Interviewer: How does one small protein satisfy both exposed strand backbone, which needs hydrogen bonds, and a greasy helical surface, which needs covering? That is the problem posed by this target, a lipocalin/cytosolic fatty-acid binding domain-containing protein from Annelida.

The target sequence: FAKTLGVPWLVRKLASKSYPTLEITQNGDEFSSKLVSLMHTFDVKFTVGTEFEERQPNGVVMKIMPRWEGDKLVMDYRPKNPGEAKDQTMIREMVDDELVLTAIVDNIVSKRFFKRLE

The starting minibinder, 85 residues long: HETTPKFKRVFSPAELESKIMKLISIMKASGITPDEAKDLLELALIKAENAKELKEALSKAEKLFKKYGAPENFEEFKEIVEEIL

Folding the sequences together gives this model.
């Protein structure tokens, strides 16, 4: 099945595709994040130190507390209704010129990488 | 100074392969044939260049999952495609 589909060819072709962009506006502790994909735009605004709520695509409402740890923005997610989802930590940090988003759920760590556009 | 930098998502080849293999697994588990799966992946991932074309590709995907009695698998397929594009 997979061999018939030509996975290496697909990977090579995808390497040239237009990927989502993330626009971040920061004024002190006030943030606006706008994720623009081919079909969707996700827009969120928050202030560090002020808890806010966000409905996830699956309908679950998460309470999110943004905080600083040094120069890292750490966002603690927990379900508004206990038991509906697992707690999650999201870390946003700059490493050289790249934005690195780290997600931690049940001690499983995943990273997403974004390069700066001028 | 106010900052408004823009960033573009970066995928390693290994990341893309993993996501493609997951899409393949979903289609295989749903009963979609290899030829149908190849055409759908090319249409959704490679040929679609805007929102309208991607929406059309995903509509074809949804119909195909329904044809094989697995409409619930379409949402997982859609989520992965939208993570890439």
């Amino acid at each position: 099945f997979a061999k018939t589909l030509g996975v290496p060819w697909l990977v090579r072709k995808l390497a040239s595709k237009s990927y989502p962009t993330l626009e971040i506006t920061q004024n002190g502790d006030e943030f606006s994040s706008k994720l623009v994909s081919l079909m969707h735009t996700f827009d969120v605004k928050f202030t560090v130190g002020t808890e806010f709520e966000e409905r996830q695509p699956n309908g679950v409402v998460m309470k999110i507390m943004p905080r600083w740890e040094g120069d890292k923005l750490v966002m603690d997610y927990r379900p508004k209704n206990p038991g509906e989802a697992k707690d999650q930590t999201m870390i946003r940090e700059m490493v050289d010129d790249e934005l690195v988003l780290t997600a931690i759920v049940d001690n499983i760590v995943s990273k997403r990488f974004f390069k700066r556009l001028e | 100074h106010e900052t408004t930098p823009k960033f573009k998502r970066v995928f390693s080849p290994a990341e893309l392969e993993s996501k493609i293999m997951k899409l393949i697994s979903i289609m295989k588990a749903s009963g979609i044939t290899p030829d149908e799966a190849k055409d759908l992946l090319e249409l959704a991932l490679i040929k679609a260049e805007n929102a309208k074309e991607l929406k059309e590709a995903l509509s074809k995907a949804e119909k195909l999952f329904k044809k094989y009695g697995a409409p619930e698998n379409f949402e997982e397929f859609k989520e992965i495609v939208e993570e890439i594009l």

Designer: Everything said here about structure and binding comes from computed predictions, not measurements. The binder's strand hydrogen-bonds to target backbone around Leu22 and Lys115. Its first two helices cover the target's helical region, and its later helices reach target Leu38 and Met39. Each mutant alters the incumbent, the best binder so far, and is compared with it.

Interviewer: Tell me plainly whether Glu42Asp with Leu45Gly helps or harms binding.

Designer: It harms predicted binding. In the binder's second helix, the shorter Asp42 hardly reaches target Trp9. Gly45 keeps the backbone hydrogen bond to target Lys17 but loses leucine's contact with target Leu14. Reduced hydrophobic cover is a plausible cause.

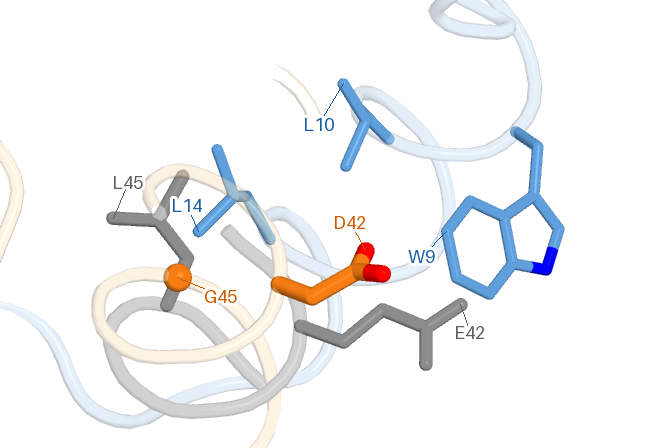
Leu45Gly and Glu42Asp, with old side chains gray, new ones orange, and target Trp9, Leu10 and Leu14 blue. Each close-up shows one of several predicted models, with close polar atoms joined by dashes; a bond that most other predictions lack is treated as absent in the text.

Interviewer: Pick the word for Thr3Ser, Phe7Leu and Lys8Leu together: stronger or weaker?

Designer: Much weaker, as modelled, with no reliable placement of the binder. All three lie in its strand. Thr3 is peripheral, but Phe7 nestles among target Ile24, Met94, Leu99 and Phe114, and Lys8 meets target Tyr19. Leucine may fill the ring's space poorly.

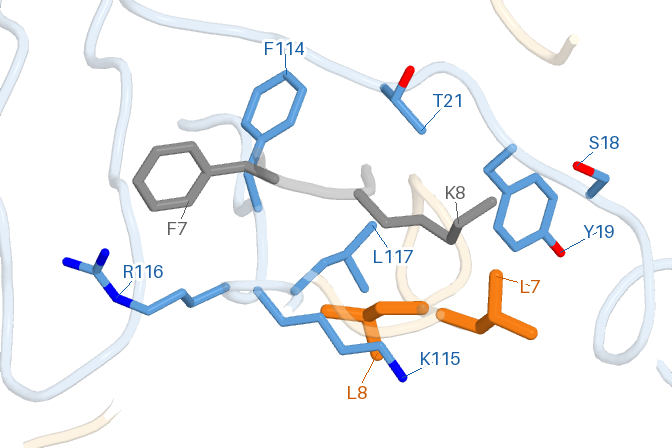
Phe7Leu and Lys8Leu laid onto the incumbent's pose, with target Tyr19, Phe114 and Leu117.

Interviewer: Do Ile20Phe and Ala48Gln leave binding intact?

Designer: No, they impair predicted binding. Phe20, in the first helix, keeps target Val7, Leu10 and Val11 and adds Leu14, while loop residue Gln48 retains its backbone bond to target Lys17. However, binder Met21, Leu41 and Leu45 lose interactions, suggesting that added bulk disturbs the surrounding fit.

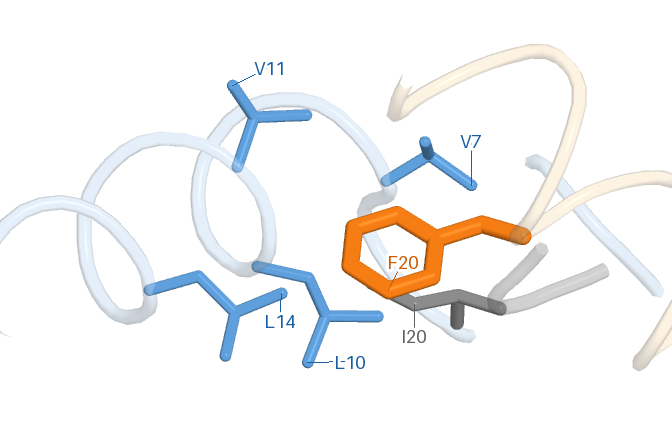
Ile20Phe with target Val7, Leu10, Val11 and Leu14.

Interviewer: Does Leu16Ile with Leu54Val help or harm?

Designer: It harms predicted binding greatly. First-helix Leu16 normally rests against target Val11, Leu14 and Ala15, and third-helix Leu54 against target Leu38 and Met39. The new contacts are uncertain, but both replacements branch close to the backbone, which may suit these helices less well.

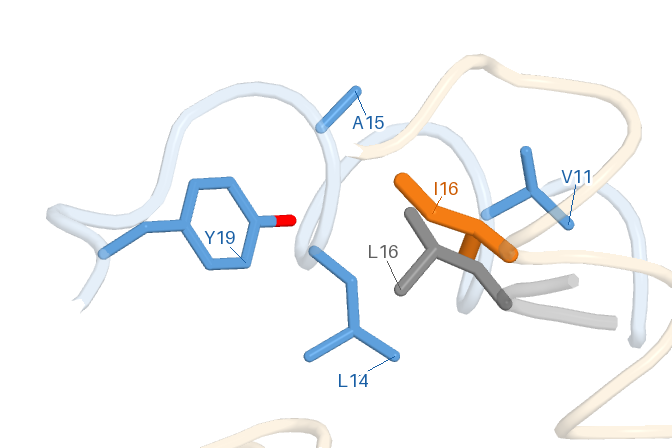
Leu16Ile with target Val11, Leu14, Ala15 and Tyr19.

Interviewer: Stronger or weaker with Pro13Phe, Ala48Leu and Glu82Asp?

Designer: Weaker in the prediction, with no dependable bound arrangement. In the incumbent, Pro13 grazes target Val11, Ala48's backbone bonds to target Lys17, and fourth-helix Glu82 hydrogen-bonds to target His40. Aspartate might be too short for that bond.

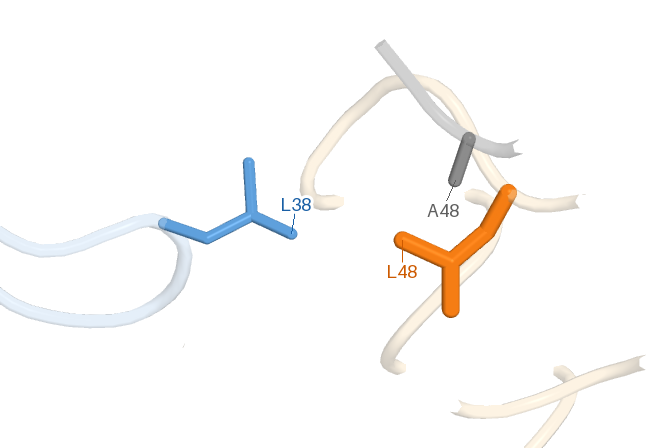
Ala48Leu with target Leu38.

Interviewer: Does binding survive Val10Trp and Asn50Ile?

Designer: It is predicted to suffer badly. Val10, just past the binder's strand, shares a backbone bond with target Phe113 and touches Phe114 and Lys115; loop residue Asn50 only brushes target Leu38. Tryptophan may crowd the strand's exit, though the mutant's placement is unresolved.

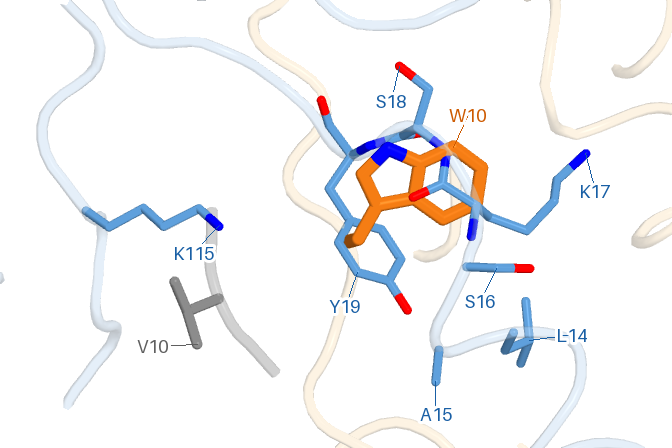
Val10Trp laid onto the incumbent's pose, with target Leu14, Tyr19 and Lys115.

Interviewer: Plainly, do Arg9Glu and Leu85Trp help or harm?

Designer: They harm modelled binding severely, leaving no trustworthy complex. Strand residue Arg9 bonds to target Pro20 through the backbone and lies along target Arg112 and Phe114. Terminal Leu85 holds target Leu38 by packing and a backbone bond. Glutamate might seem attractive near an arginine, but this pair shows no net benefit.

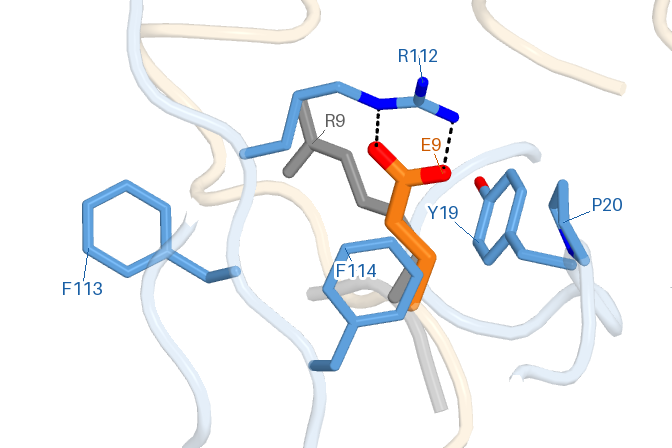
Arg9Glu with target Pro20, Arg112 and Phe114.

Interviewer: Which word fits Ile20Met with Ile84Lys, stronger or weaker?

Designer: Far weaker, by prediction. Ile20 covers target Val7, Leu10 and Val11, and fourth-helix Ile84 covers target Leu14 and Tyr19. The mutant cannot be placed with confidence, but a flexible chain and a charge may be poor substitutes on these largely nonpolar patches.

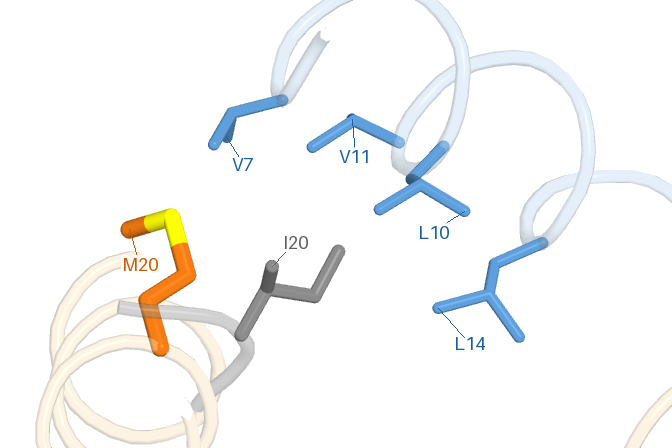
Ile20Met laid onto the incumbent's pose, with target Val7, Leu10, Val11 and Leu14.

Interviewer: Do Phe7Ile and Leu16Tyr leave binding intact?

Designer: No, expected binding falls sharply, and no clear pose emerges. The binder loses its ring beside target Leu99 and Phe114, and gains a large one where leucine meets target Val11 and Leu14. Either shape change could be responsible.

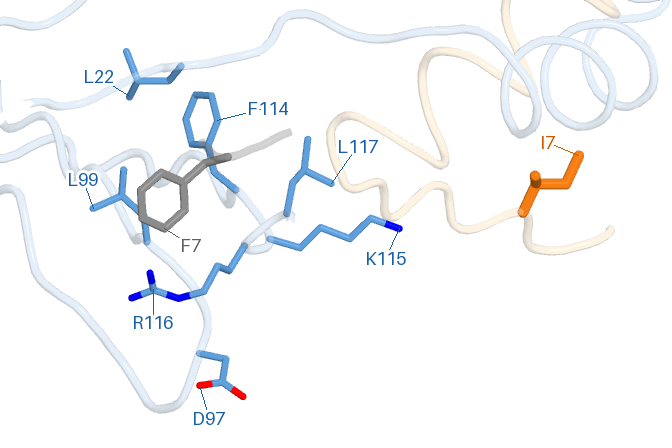
Phe7Ile laid onto the incumbent's pose, with target Leu22, Leu99 and Phe114.

Interviewer: Is Leu16His with Leu41Ala a help or a harm?

Designer: A harm to computed binding. Histidine brings polarity where Leu16 meets target Val11 and Leu14, and alanine trims the second-helix side chain touching target Leu10. Poorer hydrophobic packing is only an inference, since the new geometry is unreliable.

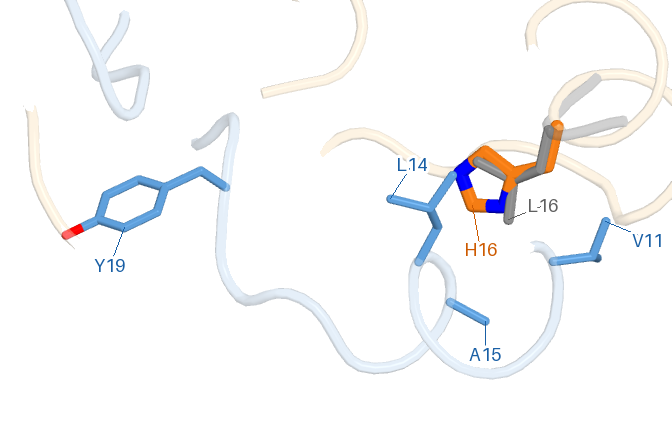
Leu16His with target Val11, Leu14, Ala15 and Tyr19.

Interviewer: Lys6Gln, Phe7Met and Leu85Met: stronger or weaker?

Designer: Weaker, as modelled. All three keep their backbone bonds, but Gln6 loses target Glu23, and Met7 loses target Ile24 and Met94. Met85 gains contact with target Lys17, while binder Leu45 and Ala48 lose their bonds to it. Backbone pairing alone appears insufficient.

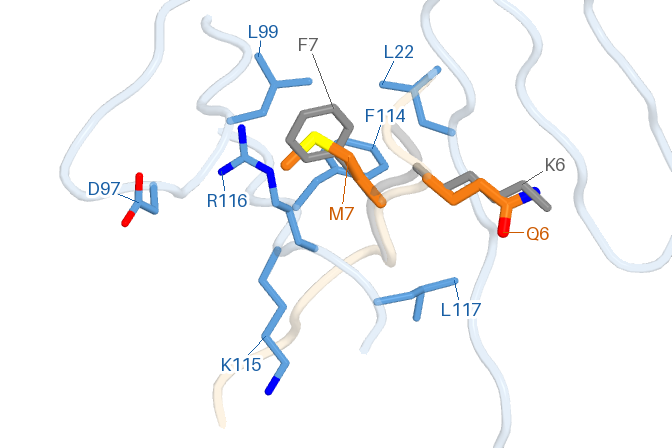
Phe7Met and Lys6Gln with target Leu99, Phe114 and Leu117.

Interviewer: Is binding preserved with Arg9Lys and Glu17Trp?

Designer: No, it is predicted to be far weaker, without a credible pose. Lysine keeps the charge but lacks arginine's flat end group, which may matter beside target Arg112 and Phe114. First-helix Glu17 only skims target Val7 and Val11, where tryptophan might not fit.

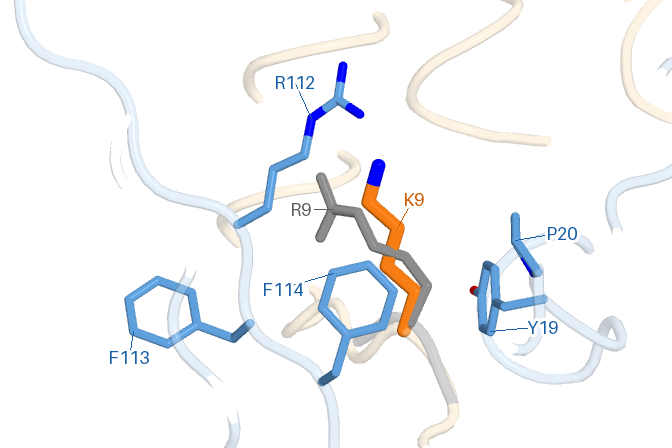
Arg9Lys with target Pro20, Arg112 and Phe114.

Interviewer: Tell me whether Glu2Lys with Pro5Ile helps or harms.

Designer: It helps predicted binding, and this mutant becomes the incumbent. Near the binder's start, Lys2 settles against target Thr25, which glutamate scarcely reaches. Ile5 keeps the backbone bond to target Ile24 and adds contact with target Arg116. Isoleucine also suits strands better than proline. Together these gains may outweigh losing Lys6's packing against target Leu117 and Leu45's bond to target Lys17.

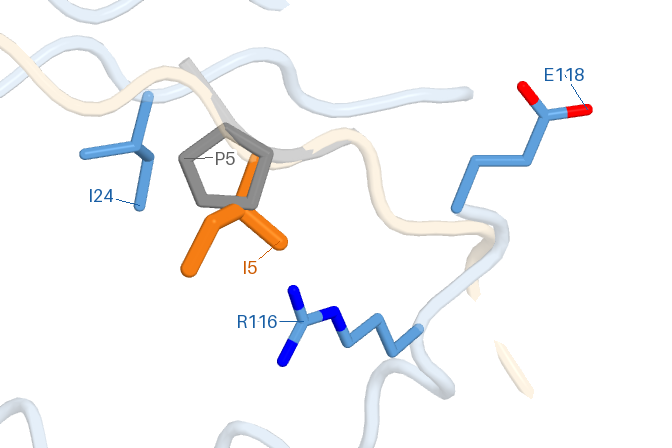
Pro5Ile with target Ile24, Arg116 and Glu118.

Interviewer: Pick the word for Phe7Tyr with Ile46Leu: stronger or weaker?

Designer: Neither; predicted binding is about equal, so the incumbent stays. Tyr7 reproduces phenylalanine's contacts. Second-helix Leu46 keeps target Leu10, Lys13 and Leu14 and picks up Trp9, which binder Glu42 releases, perhaps an even trade.

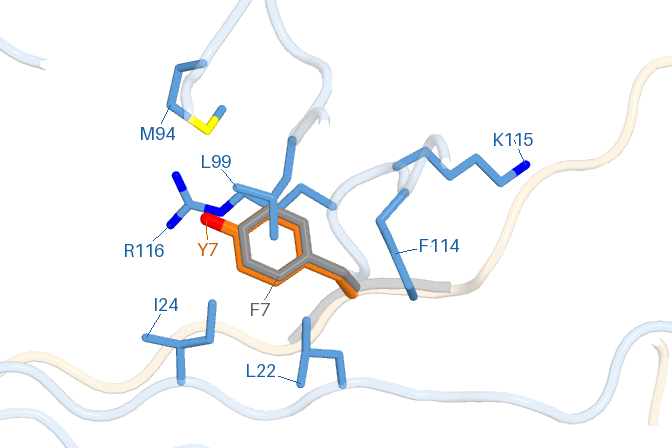
Phe7Tyr with target Ile24, Met94, Leu99 and Phe114.

Interviewer: Does Phe7Tyr with Ala51Ile leave binding intact?

Designer: No, it impairs modelled binding. Tyr7 again keeps the ring's contacts, and third-helix Ile51 touches target Met39 as alanine does. Elsewhere interactions are only gained, so the contacts do not explain this result.

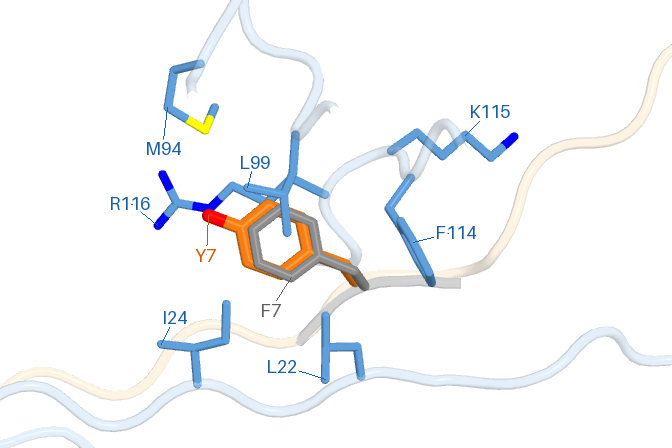
Phe7Tyr with target Leu22, Met94, Leu99 and Arg116.

Interviewer: Do Pro13Phe, Ile32Met and Ala48Tyr help or harm?

Designer: They harm it, the prediction says. Phe13 gains packing against target Val11 and Ala15, while Met32 remains marginal to target Phe1. Tyr48 leans on target Lys17 and Leu38 but loses its backbone bond, and binder Leu85 loses its bond to target Leu38. The extra packing may not repay those hydrogen bonds.

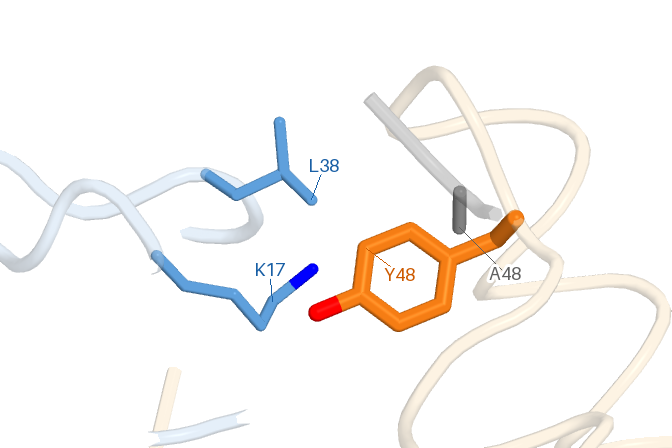
Ala48Tyr with target Lys17 and Leu38.

Interviewer: Stronger or weaker for Ile24Val, Ile32Val and Leu85Ser?

Designer: Weaker, as computed. Binder Val24 keeps target Phe1 and Leu5 and adds Ala2, and Val32 stays peripheral. Ser85 loses leucine's packing and backbone bond with target Leu38, while binder Ile46 and Ala48 lose bonds to target Lys17. The hold on these target loops seems to loosen.

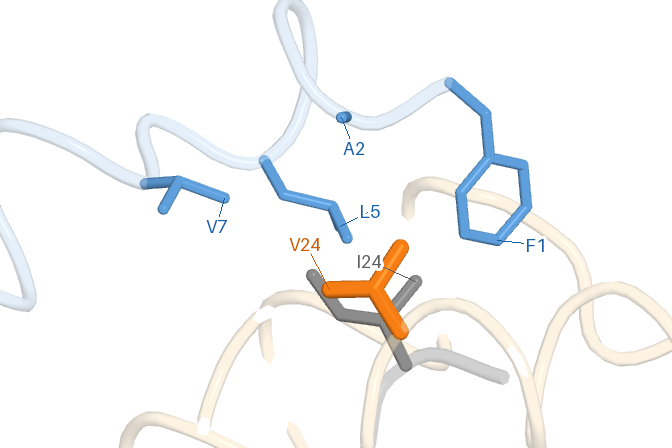
Ile24Val with target Phe1, Ala2, Leu5 and Val7.

Interviewer: Do Phe7Tyr, Lys8Gln and Ile46Val leave binding intact?

Designer: Yes, and they improve predicted binding, giving a new incumbent. Tyr7 preserves the ring's contacts. Gln8 keeps lysine's partners, adds a hydrogen bond to target Tyr19's backbone, and lies against target Thr21 and Lys115. Val46 gives up target Leu10 and Leu14 but gains Trp9. Glutamine's amide plausibly suits the exposed backbone, although no mutant isolates it.

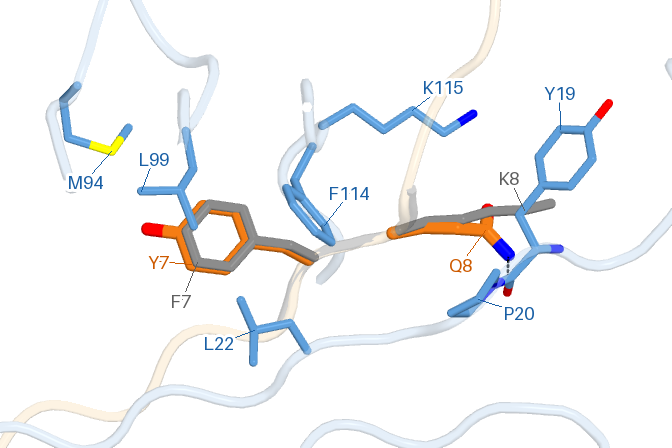
Phe7Tyr and Lys8Gln with target Tyr19, Leu99, Phe114 and Lys115.

Interviewer: Which design comes out best overall?

Designer: That one, carrying Glu2Lys, Pro5Ile, Phe7Tyr, Lys8Gln and Ile46Val. Its predicted binding is far better than the starting design's, and its interface is confidently modelled.

Its sequence: HKTTIKYQRVFSPAELESKIMKLISIMKASGITPDEAKDLLELALVKAENAKELKEALSKAEKLFKKYGAPENFEEFKEIVEEIL

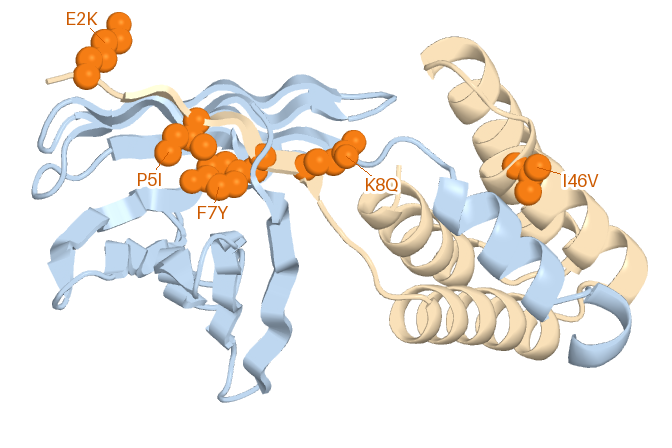
The whole final complex, target pale blue and binder pale orange, with side chains that differ from the start as orange spheres.

Interviewer: What does this target want from a binder?

Designer: The mutations come in groups, so preferences at single positions are inferences. The predictions favor a binder strand with intact backbone pairing and an aromatic ring, phenylalanine or tyrosine, at position 7 against target Met94, Leu99 and Phe114. They favor binder Lys2 together with Ile5, and Gln8 in company with Tyr7 and Val46. They also favor keeping binder Val10 and Arg9, despite the like charge of nearby target Arg112.

Across the target's helices, they favor the binder's existing aliphatic side chains: Leu16, Ile20, Leu41, Leu45 and Ile84. Near target Lys17, Leu38 and Met39, they favor small alanines at binder positions 48 and 51 and leucines at 54 and 85. They disfavor mutants that remove the ring at 7, reshape or add polarity to those aliphatic positions, or enlarge Ala48. Extra contact is no guarantee of better predicted binding, especially when it costs backbone hydrogen bonds.